The target is 8-oxo-dGTP diphosphatase from Alphaproteobacteria: MQITDPKNIKTVVCIALVNEDDHILLCQRPPKKHLSGLWEFPGGKVEKGETPENAVIREVKEELNIDISQKCIAPLTFTEFDYKNFYLLLLLYVCRKWEGEPQSMENNLLKWVKPNMLRKYKMPPADDALIYSIQDLF

The starting antibody Fv, numbered sequentially along each chain (H: heavy, L: light; target residues have no prefix), is: VH: QVQLVQSGAEVKKPGASVKVSCKAFGYTFTVYFIHWVRQAPGQGLEWVGWINPDTGSTNYAQKFQGRVTMTRDTSISTAYMELSRLRSDDTAVYYCARRISQYKYLDIWGQGTMVTVSS VL: DIQMTQSPSSVSASVGDRVTIACRASESILKALNWYQQRPGKAPQLLIYAADILGSGVPSRFSGSGSGTDFTLTINSLQPEDFATYYCQQTFDDPYTFGGGTKLEIK

Predicted complex (target, then binder):
């Protein structure tokens, strides 16, 4: 008897942090020897037993050392990708208020980017798909 | 200055339980997950599980489900791993380690706690 | 569970040699792979994360590459302190499995 398992869904969260100048925070992976790393929105995988909102709060604390209240984040949009061996569900949140000053805890480069300039930064395809929704906020 | 300090070596009989402690220094304990990894003598590394010190939430490798319990006490910045119904093949060095970032790497490791299970 | 296979299980080399260690995942893990070094009697230490990013303070003679299922760790000019055991670990999905290790011995 053959049994076909459904694809695993991997839920990933990310966040558009919007500062007082309406700029969006991007993080860049440390560059390789021959190539600059891609730019991306802060975020990460939702862990077992964790809500998506709590995952994004945890990820920004780990990566940027800032504290965000659940009341200050809002879902904005999501996108999906079929990777053959798993199904990605990428959830985008937006937040305009936090405690502390963002700093890279991983030696990533950080940059505040005007919404209309986001397309100048090379991003993974999943993050790139989110740009239109972020720009519509302005 | 950032470090994880584990409790001392333990010798146990089969069927007993052991509880290993892991005290954090030099950073805010609740910010980063703590992972537990073991290594039997002459063998490779084996992932046991993690605990989120902020919430107490845990995730265990299936092999240990039902025998391992991970806890923490945030007032003293200490994580614990308890393994019950010990068998001789649980003889290993048990490490705690701090997980960093979305890339989930273990940047700071405790010194390890040798647990010996023998009759 | 995602199984991680390291090869070779051991390698003998001389100071100054270039050494390459392989790690293969049983399914695609994209770039979710870390490398650790463990010297005898010591806890492991991070070398490489996200397949190809050097950990803080790690000498530039270490490098990582790969994506999907096939990954390599390269040491370009072997030093006496590099004789150790090396482990890969995937962090794509629970449980976060390690490879079996590669012991690097002096020739």
């Amino acid at each position: 008897m053959q049994i076909t398992d459904p694809k695993n869904i991997k839920t990933v969260v990310c966040i558009a942090l919007v500062n007082e100048d309406d700029h969006i925070l991007l993080c860049q992976r440390p560059p390789k020897k021959h190539l600059s790393g891609l730019w991306e929105f802060p975020g990460g995988k939702v862990e077992k037993g964790e809500t998506p909102e709590n995952a994004v709060i945890r990820e920004v604390k780990e990566e940027l050392n800032i504290d965000i209240s659940q009341k200050c984040i809002a879902p904005l949009t999501f996108t999906e990708f079929d990777y053959k061996n798993f199904y990605l569900l990428l959830l985008l949140y937006v937040c305009r208020k936090w405690e502390g000053e963002p700093q890279s805890m991983e030696n990533n480069l950080l940059k505040w980017v005007k919404p209309n300039m986001l397309r100048k930064y090379k991003m993974p395809p999943a993050d790139d798909a989110l740009i239109y929704s972020i720009q519509d906020l302005f | 200055q950032v470090q994880l300090v584990q409790s001392g070596a333990e010798v146990k009989k089969p069927g007993a339980s052991v509880k290993v402690s892991c005290k954090a220094f030099g950073y805010t304990f609740t910010v980063y997950f703590i992972h537990w990894v073991r290594q039997a003598p002459g063998q490779g590394l084996e992932w046991v599980g993690w605990i989120n010190p902020d919430t107490g939430s845990t995730n265990y490798a299936q092999k240990f489900q039902g025998r391992v319990t991970m806890t923490r006490d945030t007032s003293i910045s200490t994580a614990y791993m308890e393994l019950s119904r010990l068998r001789s093949d649980d003889t290993a060095v048990y490490y705690c380690a701090r997980r960093i970032s979305q890339y989930k790497y273990l940047d700071i490791w405790g010194q390890g706690t040798m647990v010996t299970v023998s009759s | 569970d995602i199984q991680m296979t390291q090869s070779p299980s051991s390698v003998s080399a001389s100071v100054g040699d270039r050494v390459t260690i392989a790690c293969r995942a049983s399914e695609s893990i994209l770039k979710a792979l870390n490398w650790y070094q463990q010297r005898p009697g010591k806890a492991p230490q991070l070398l490489i994360y996200a397949a190809d990013i050097l950990g803080s303070g790690v000498p530039s003679r270490f490098s990582g590459s790969g994506s999907g299922t096939d990954f390599t760790l390269t040491i370009n000019s072997l030093q006496p302190e590099d004789f150790a055991t090396y482990y890969c670990q995937q962090t794509f999905d629970d449980p976060y499995t390690f490879g079996g290790g590669t012991k690097l011995e002096i020739k």

All structures and binding effects here are computed, not measured, and may be mistaken.

H:Ser101, in CDR-H3, lies against Glu106 and hydrogen-bonds to it. Would the binder be expected to bind better or worse after H:S101H?

Worse, apparently. The candidate cannot be placed reliably on the target, perhaps because the histidine ring needs more room than serine. The starting design stays as the reference, the best so far.

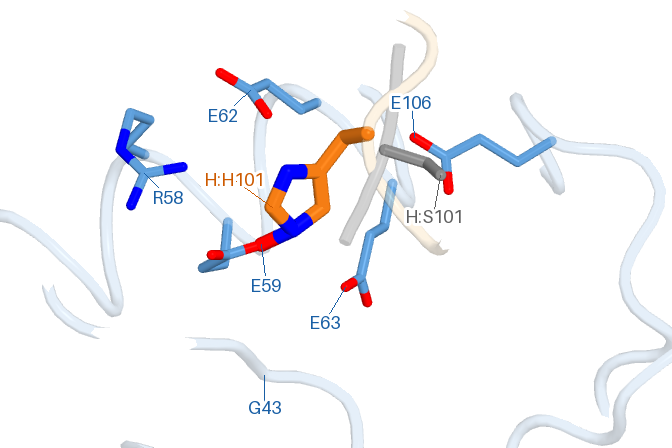
H:S101H near Glu59, Glu62 and Glu106, with the old side chain gray, the new one orange and target residues blue. Dashes in these pictures mark polar contacts in a single prediction; the text goes by what most predictions agree on, which may be fewer bonds.

Next along the loop, H:Gln102 hydrogen-bonds to Glu40 and rests on Glu63. Is H:Q102Y worth pursuing for binding?

No, it is predicted to bind worse, and its placement is uncertain. A rigid, uncharged ring may fit poorly between these carboxylates.

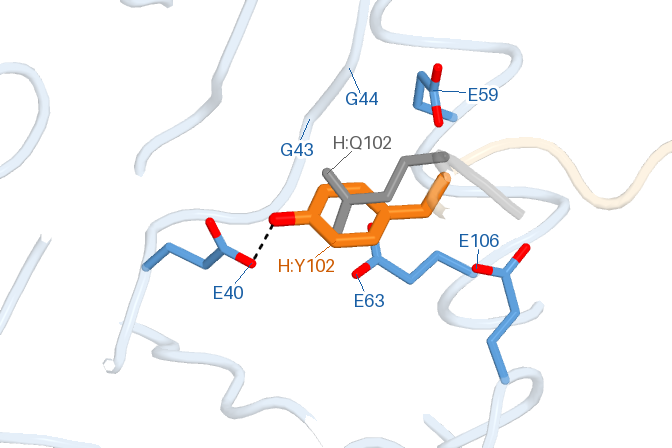
H:Q102Y with Glu40, Glu63 and neighbouring target residues.

H:Arg99, also in CDR-H3, forms salt bridges with Glu47 and Glu62, despite the positive Arg58 nearby. Is the H:R99K candidate predicted to be the better binder?

No, it is predicted to be worse, with no dependable bound structure. Lysine keeps the charge, so arginine's reach and broad hydrogen-bonding tip probably matter too.

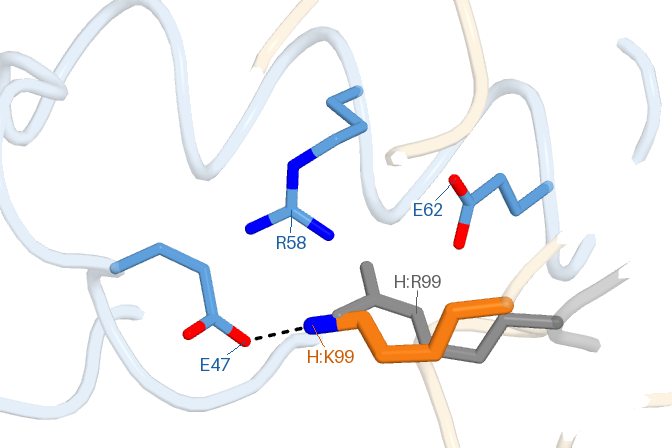
H:R99K beside Glu47, Arg58 and Glu62.

H:R99L replaces the same bridge to Glu47 and Glu62 with a hydrophobic side chain. Does this candidate gain or lose predicted affinity?

It loses predicted affinity, and its contacts cannot be assigned. Any relief from repulsion by Arg58 seems too small to pay for the lost salt bridges.

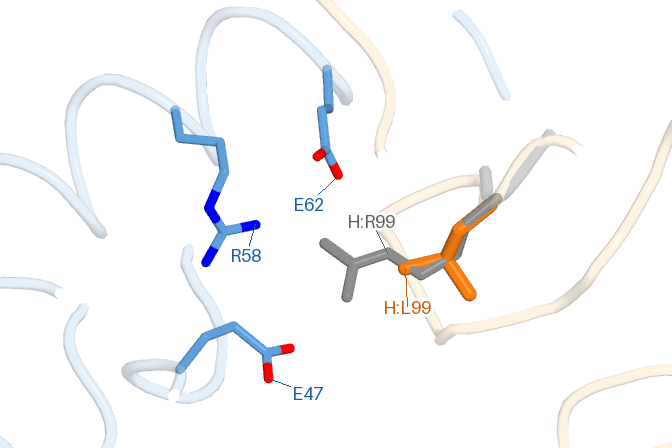
H:R99L laid onto the reference's pose, with Glu47, Arg58 and Glu62.

H:Q102R puts a positive charge where glutamine meets Glu40 and Glu63. Should modelled binding get better or worse?

Better. H:Arg102 forms salt bridges with both glutamates and hydrogen-bonds to the backbone of Phe41 and Gly43. A long cation rich in hydrogen-bond donors appears to suit this acidic site. The candidate becomes the reference.

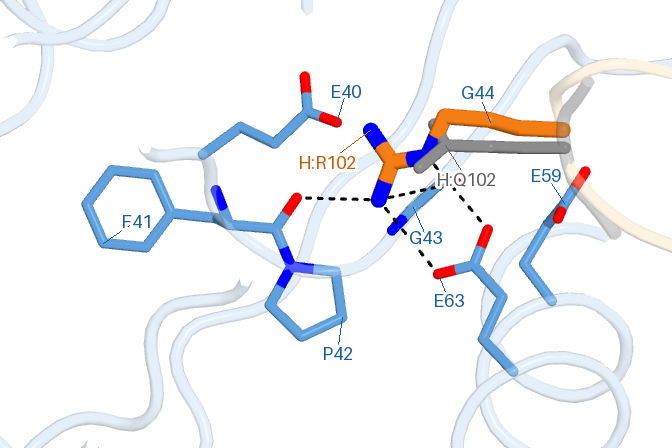
H:Q102R among Glu40, Phe41, Gly43 and Glu63.

H:R102S exchanges that arginine, with its links to Glu40, Glu63 and the target backbone, for serine. Is it worth pursuing?

No, predicted binding is far worse, and no convincing complex emerges. Serine is neutral and presumably too short to span the site. H:Arg102 stays.

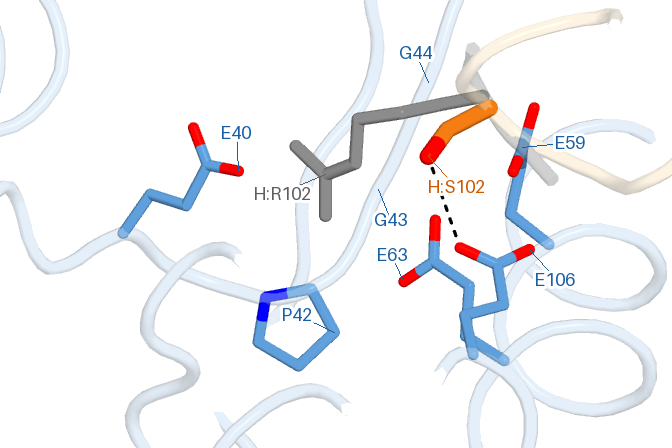
H:R102S with Glu40, Gly43 and Glu63.

H:Tyr103, in CDR-H3, leans on Arg29 and hydrogen-bonds to both Arg29 and Glu40. Is the H:Y103I candidate predicted to beat the reference?

No, it is predicted to be far worse, with no trustworthy placement. Isoleucine cannot make those side-chain hydrogen bonds, and its branched shape is probably a poor substitute for a flat ring against arginine.

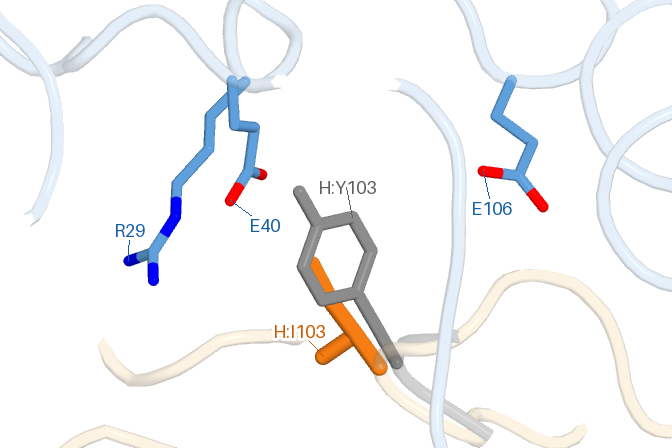
H:Y103I near Arg29, Glu40 and Glu106.

In CDR-L1, L:Leu30 nestles against Tyr83 and Phe86. Does L:L30M raise or lower predicted affinity?

Neither; computed affinity is about the same. Methionine touches the same rings, suggesting that this patch accepts either hydrophobic side chain. The reference keeps leucine.

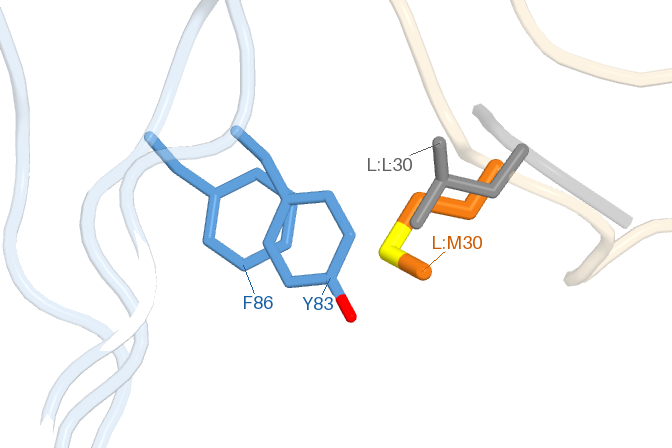
L:L30M beside Tyr83 and Phe86.

L:Ser56, in CDR-L2, has no lasting contact with the target. Would you expect better or worse binding after L:S56R?

Neither, it is expected to be similar. Arginine finds no steady partner either, which likely explains why the added charge does little. The change is not kept.

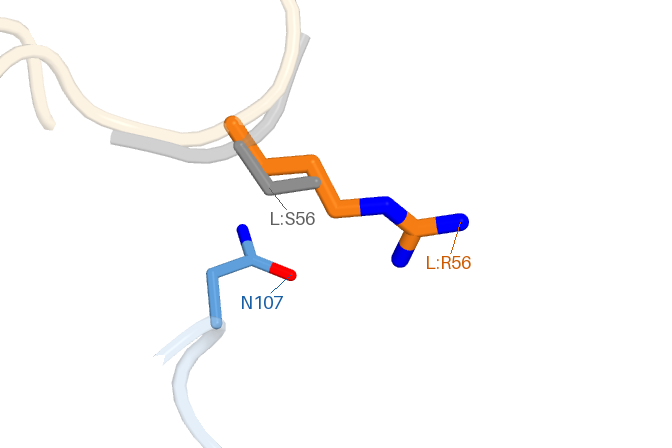
L:S56R with the target's Asn107.

H:Y103H puts a smaller, polar ring in place of the tyrosine that engages Arg29 and Glu40. Is this candidate worth pursuing for binding?

No, it is modelled to bind worse. Histidine only grazes Arg29 and Glu106, and the hydrogen bonds are gone. Taken with isoleucine, this suggests that the site needs both tyrosine's ring and its far-reaching hydroxyl.

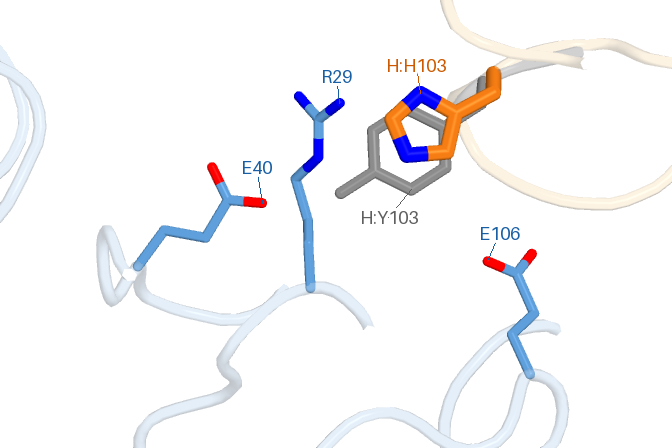
H:Y103H near Arg29, Glu40 and Glu106.

H:Lys104, in CDR-H3, forms a salt bridge with Glu47 and sits near the like-charged Lys45. Is the H:K104D candidate predicted to be the better binder?

Yes, predicted far better. Aspartate reverses the arrangement, pairing with Lys45 while lying close to Glu47. Elsewhere, H:Ser101 gains a hydrogen bond to Glu59 and L:Thr91 a backbone hydrogen bond to Lys45. Packing is lost between H:Trp50 and Glu47, H:Ser101 and Glu106, and H:Arg102 and Gly43. Complementing Lys45 may matter more because Glu47 already has H:Arg99 as a partner. This candidate is the new reference.

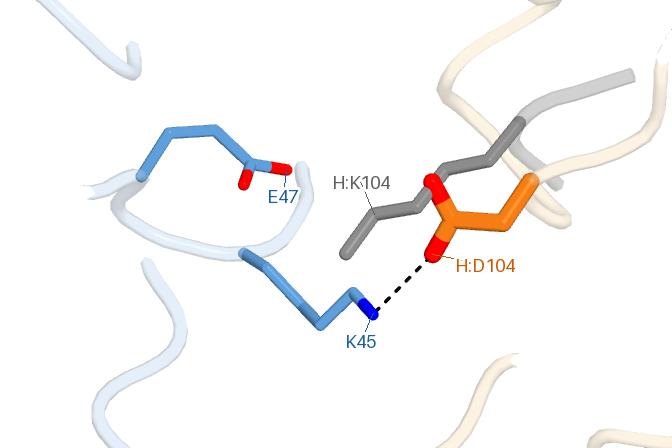
H:K104D with Lys45 and Glu47.

H:Ser101 now hydrogen-bonds to Glu59 and has a backbone hydrogen bond to Glu62. Does the H:S101I candidate gain or lose affinity?

It loses a great deal of predicted affinity, and its binding mode is unresolved. Isoleucine removes the hydroxyl and, like histidine, adds bulk, so this appears to be a tight, polar spot.

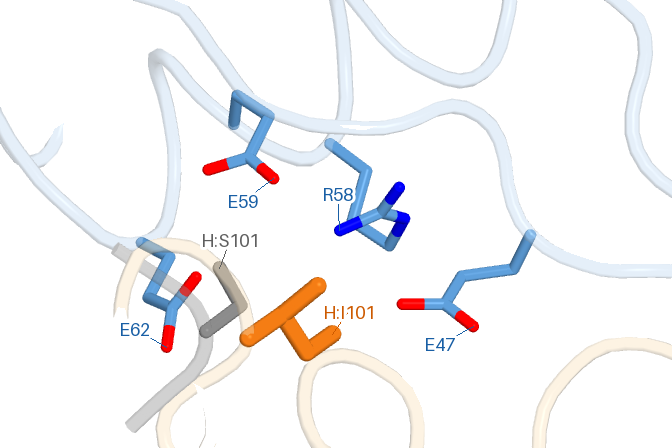
H:S101I among Glu47, Arg58, Glu59 and Glu62.

H:Thr58, in CDR-H2, only brushes Lys48. Would predicted binding be better or worse after H:T58V?

Neither, it should be similar. Valine stays just as peripheral, which probably explains the result. Elsewhere, H:Trp50 regains contact with Glu47, L:Lys31 approaches Lys32, and L:Ile53 leaves Pro30. Threonine is retained.

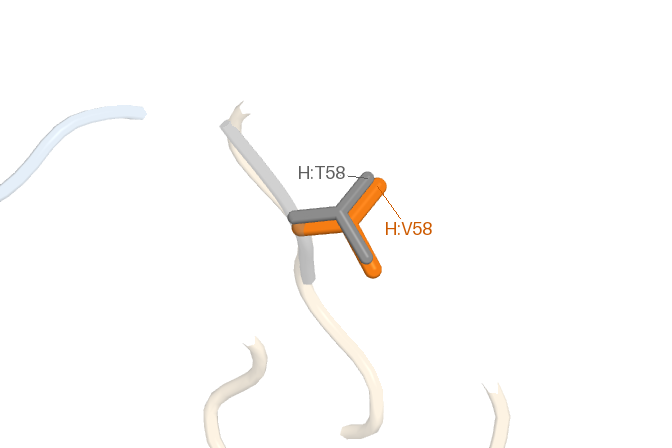
H:T58V, with no target residue close enough to be drawn.

L:Thr91, in CDR-L3, makes a backbone hydrogen bond to Lys45. Is L:T91S worth pursuing?

Yes, it is predicted to bind better and becomes the reference. Serine keeps that bond, L:Phe92 adds its own backbone bond to Lys45, and L:Asp94 comes near the like-charged Glu47. Removing a methyl group may let the loop settle around Lys45, though the residue's own contacts do not explain the gain.

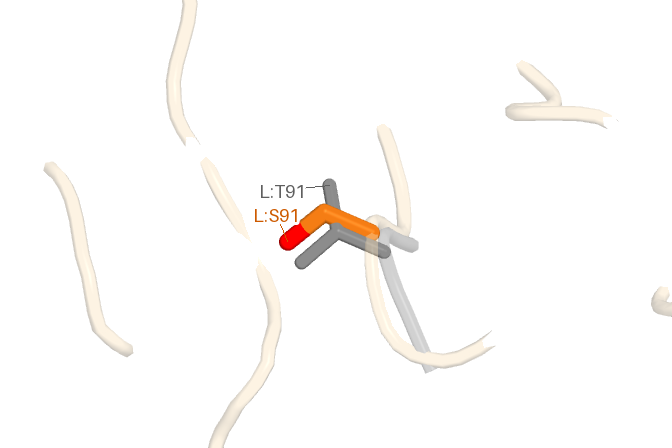
L:T91S, with no target residue near enough to appear.

L:Ala32, in CDR-L1, makes no consistent contact with the target. Is the L:A32D candidate predicted to be the better binder?

No, it is predicted to be comparable and is not carried forward. Aspartate does form a salt bridge with Lys45. That lysine already pairs with H:Asp104, however, so another carboxylate may barely repay the cost of shedding its water.

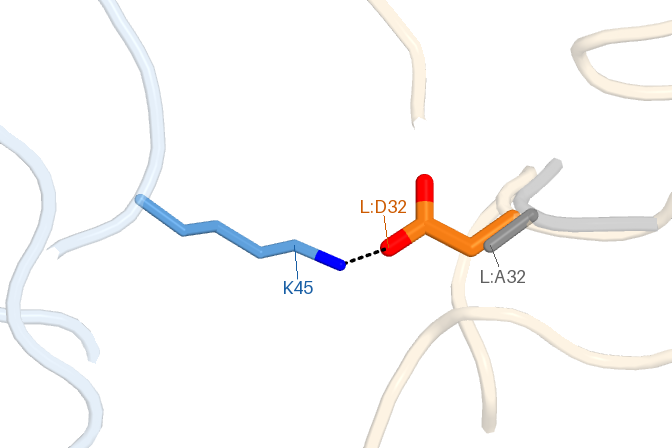
L:A32D beside Lys45.

The best design overall carries H:Q102R, H:K104D and L:T91S. It has a confidently modelled interface and is predicted to bind far better than the starting design.

Its sequence is: VH: QVQLVQSGAEVKKPGASVKVSCKAFGYTFTVYFIHWVRQAPGQGLEWVGWINPDTGSTNYAQKFQGRVTMTRDTSISTAYMELSRLRSDDTAVYYCARRISRYDYLDIWGQGTMVTVSS VL: DIQMTQSPSSVSASVGDRVTIACRASESILKALNWYQQRPGKAPQLLIYAADILGSGVPSRFSGSGSGTDFTLTINSLQPEDFATYYCQQSFDDPYTFGGGTKLEIK

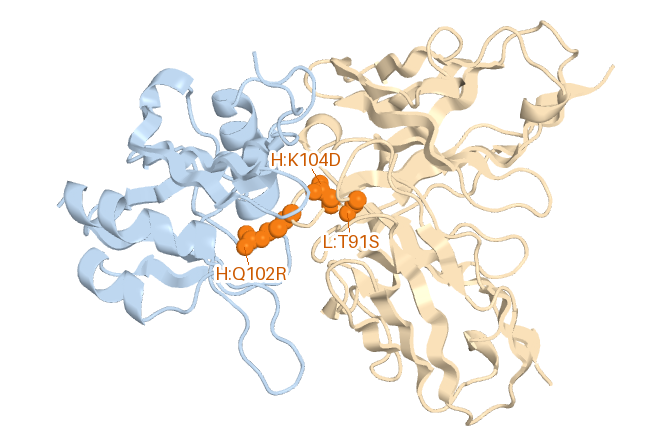
The whole final complex, with the target pale blue, the binder pale orange and side chains that differ from the start as orange spheres.

Against this target, the predictions favor a CDR-H3 matched closely to a largely acidic surface. That means arginine at H:99 for Glu47, arginine at H:102 for Glu40 and Glu63, a small serine at H:101 for Glu59 and Glu62, and tyrosine at H:103 for Arg29 and Glu40. The positive Lys45 calls for aspartate at H:104, supported by backbone hydrogen bonds from CDR-L3, where serine is preferred to threonine at L:91.

Around this core, H:Val31, H:Tyr32 and H:Phe33 supply packing, while L:Asp52 and L:Asp93 pair with Lys32 and Lys10, although none of these positions is varied here. Leucine or methionine at L:30 covers Tyr83 and Phe86.

The predictions argue against bulk at H:101, replacing the H:99 and H:102 arginines or H:Tyr103, and a positive charge at H:104. They show little to gain from the changes at the rim, or from another acid near Lys45 once it has a partner.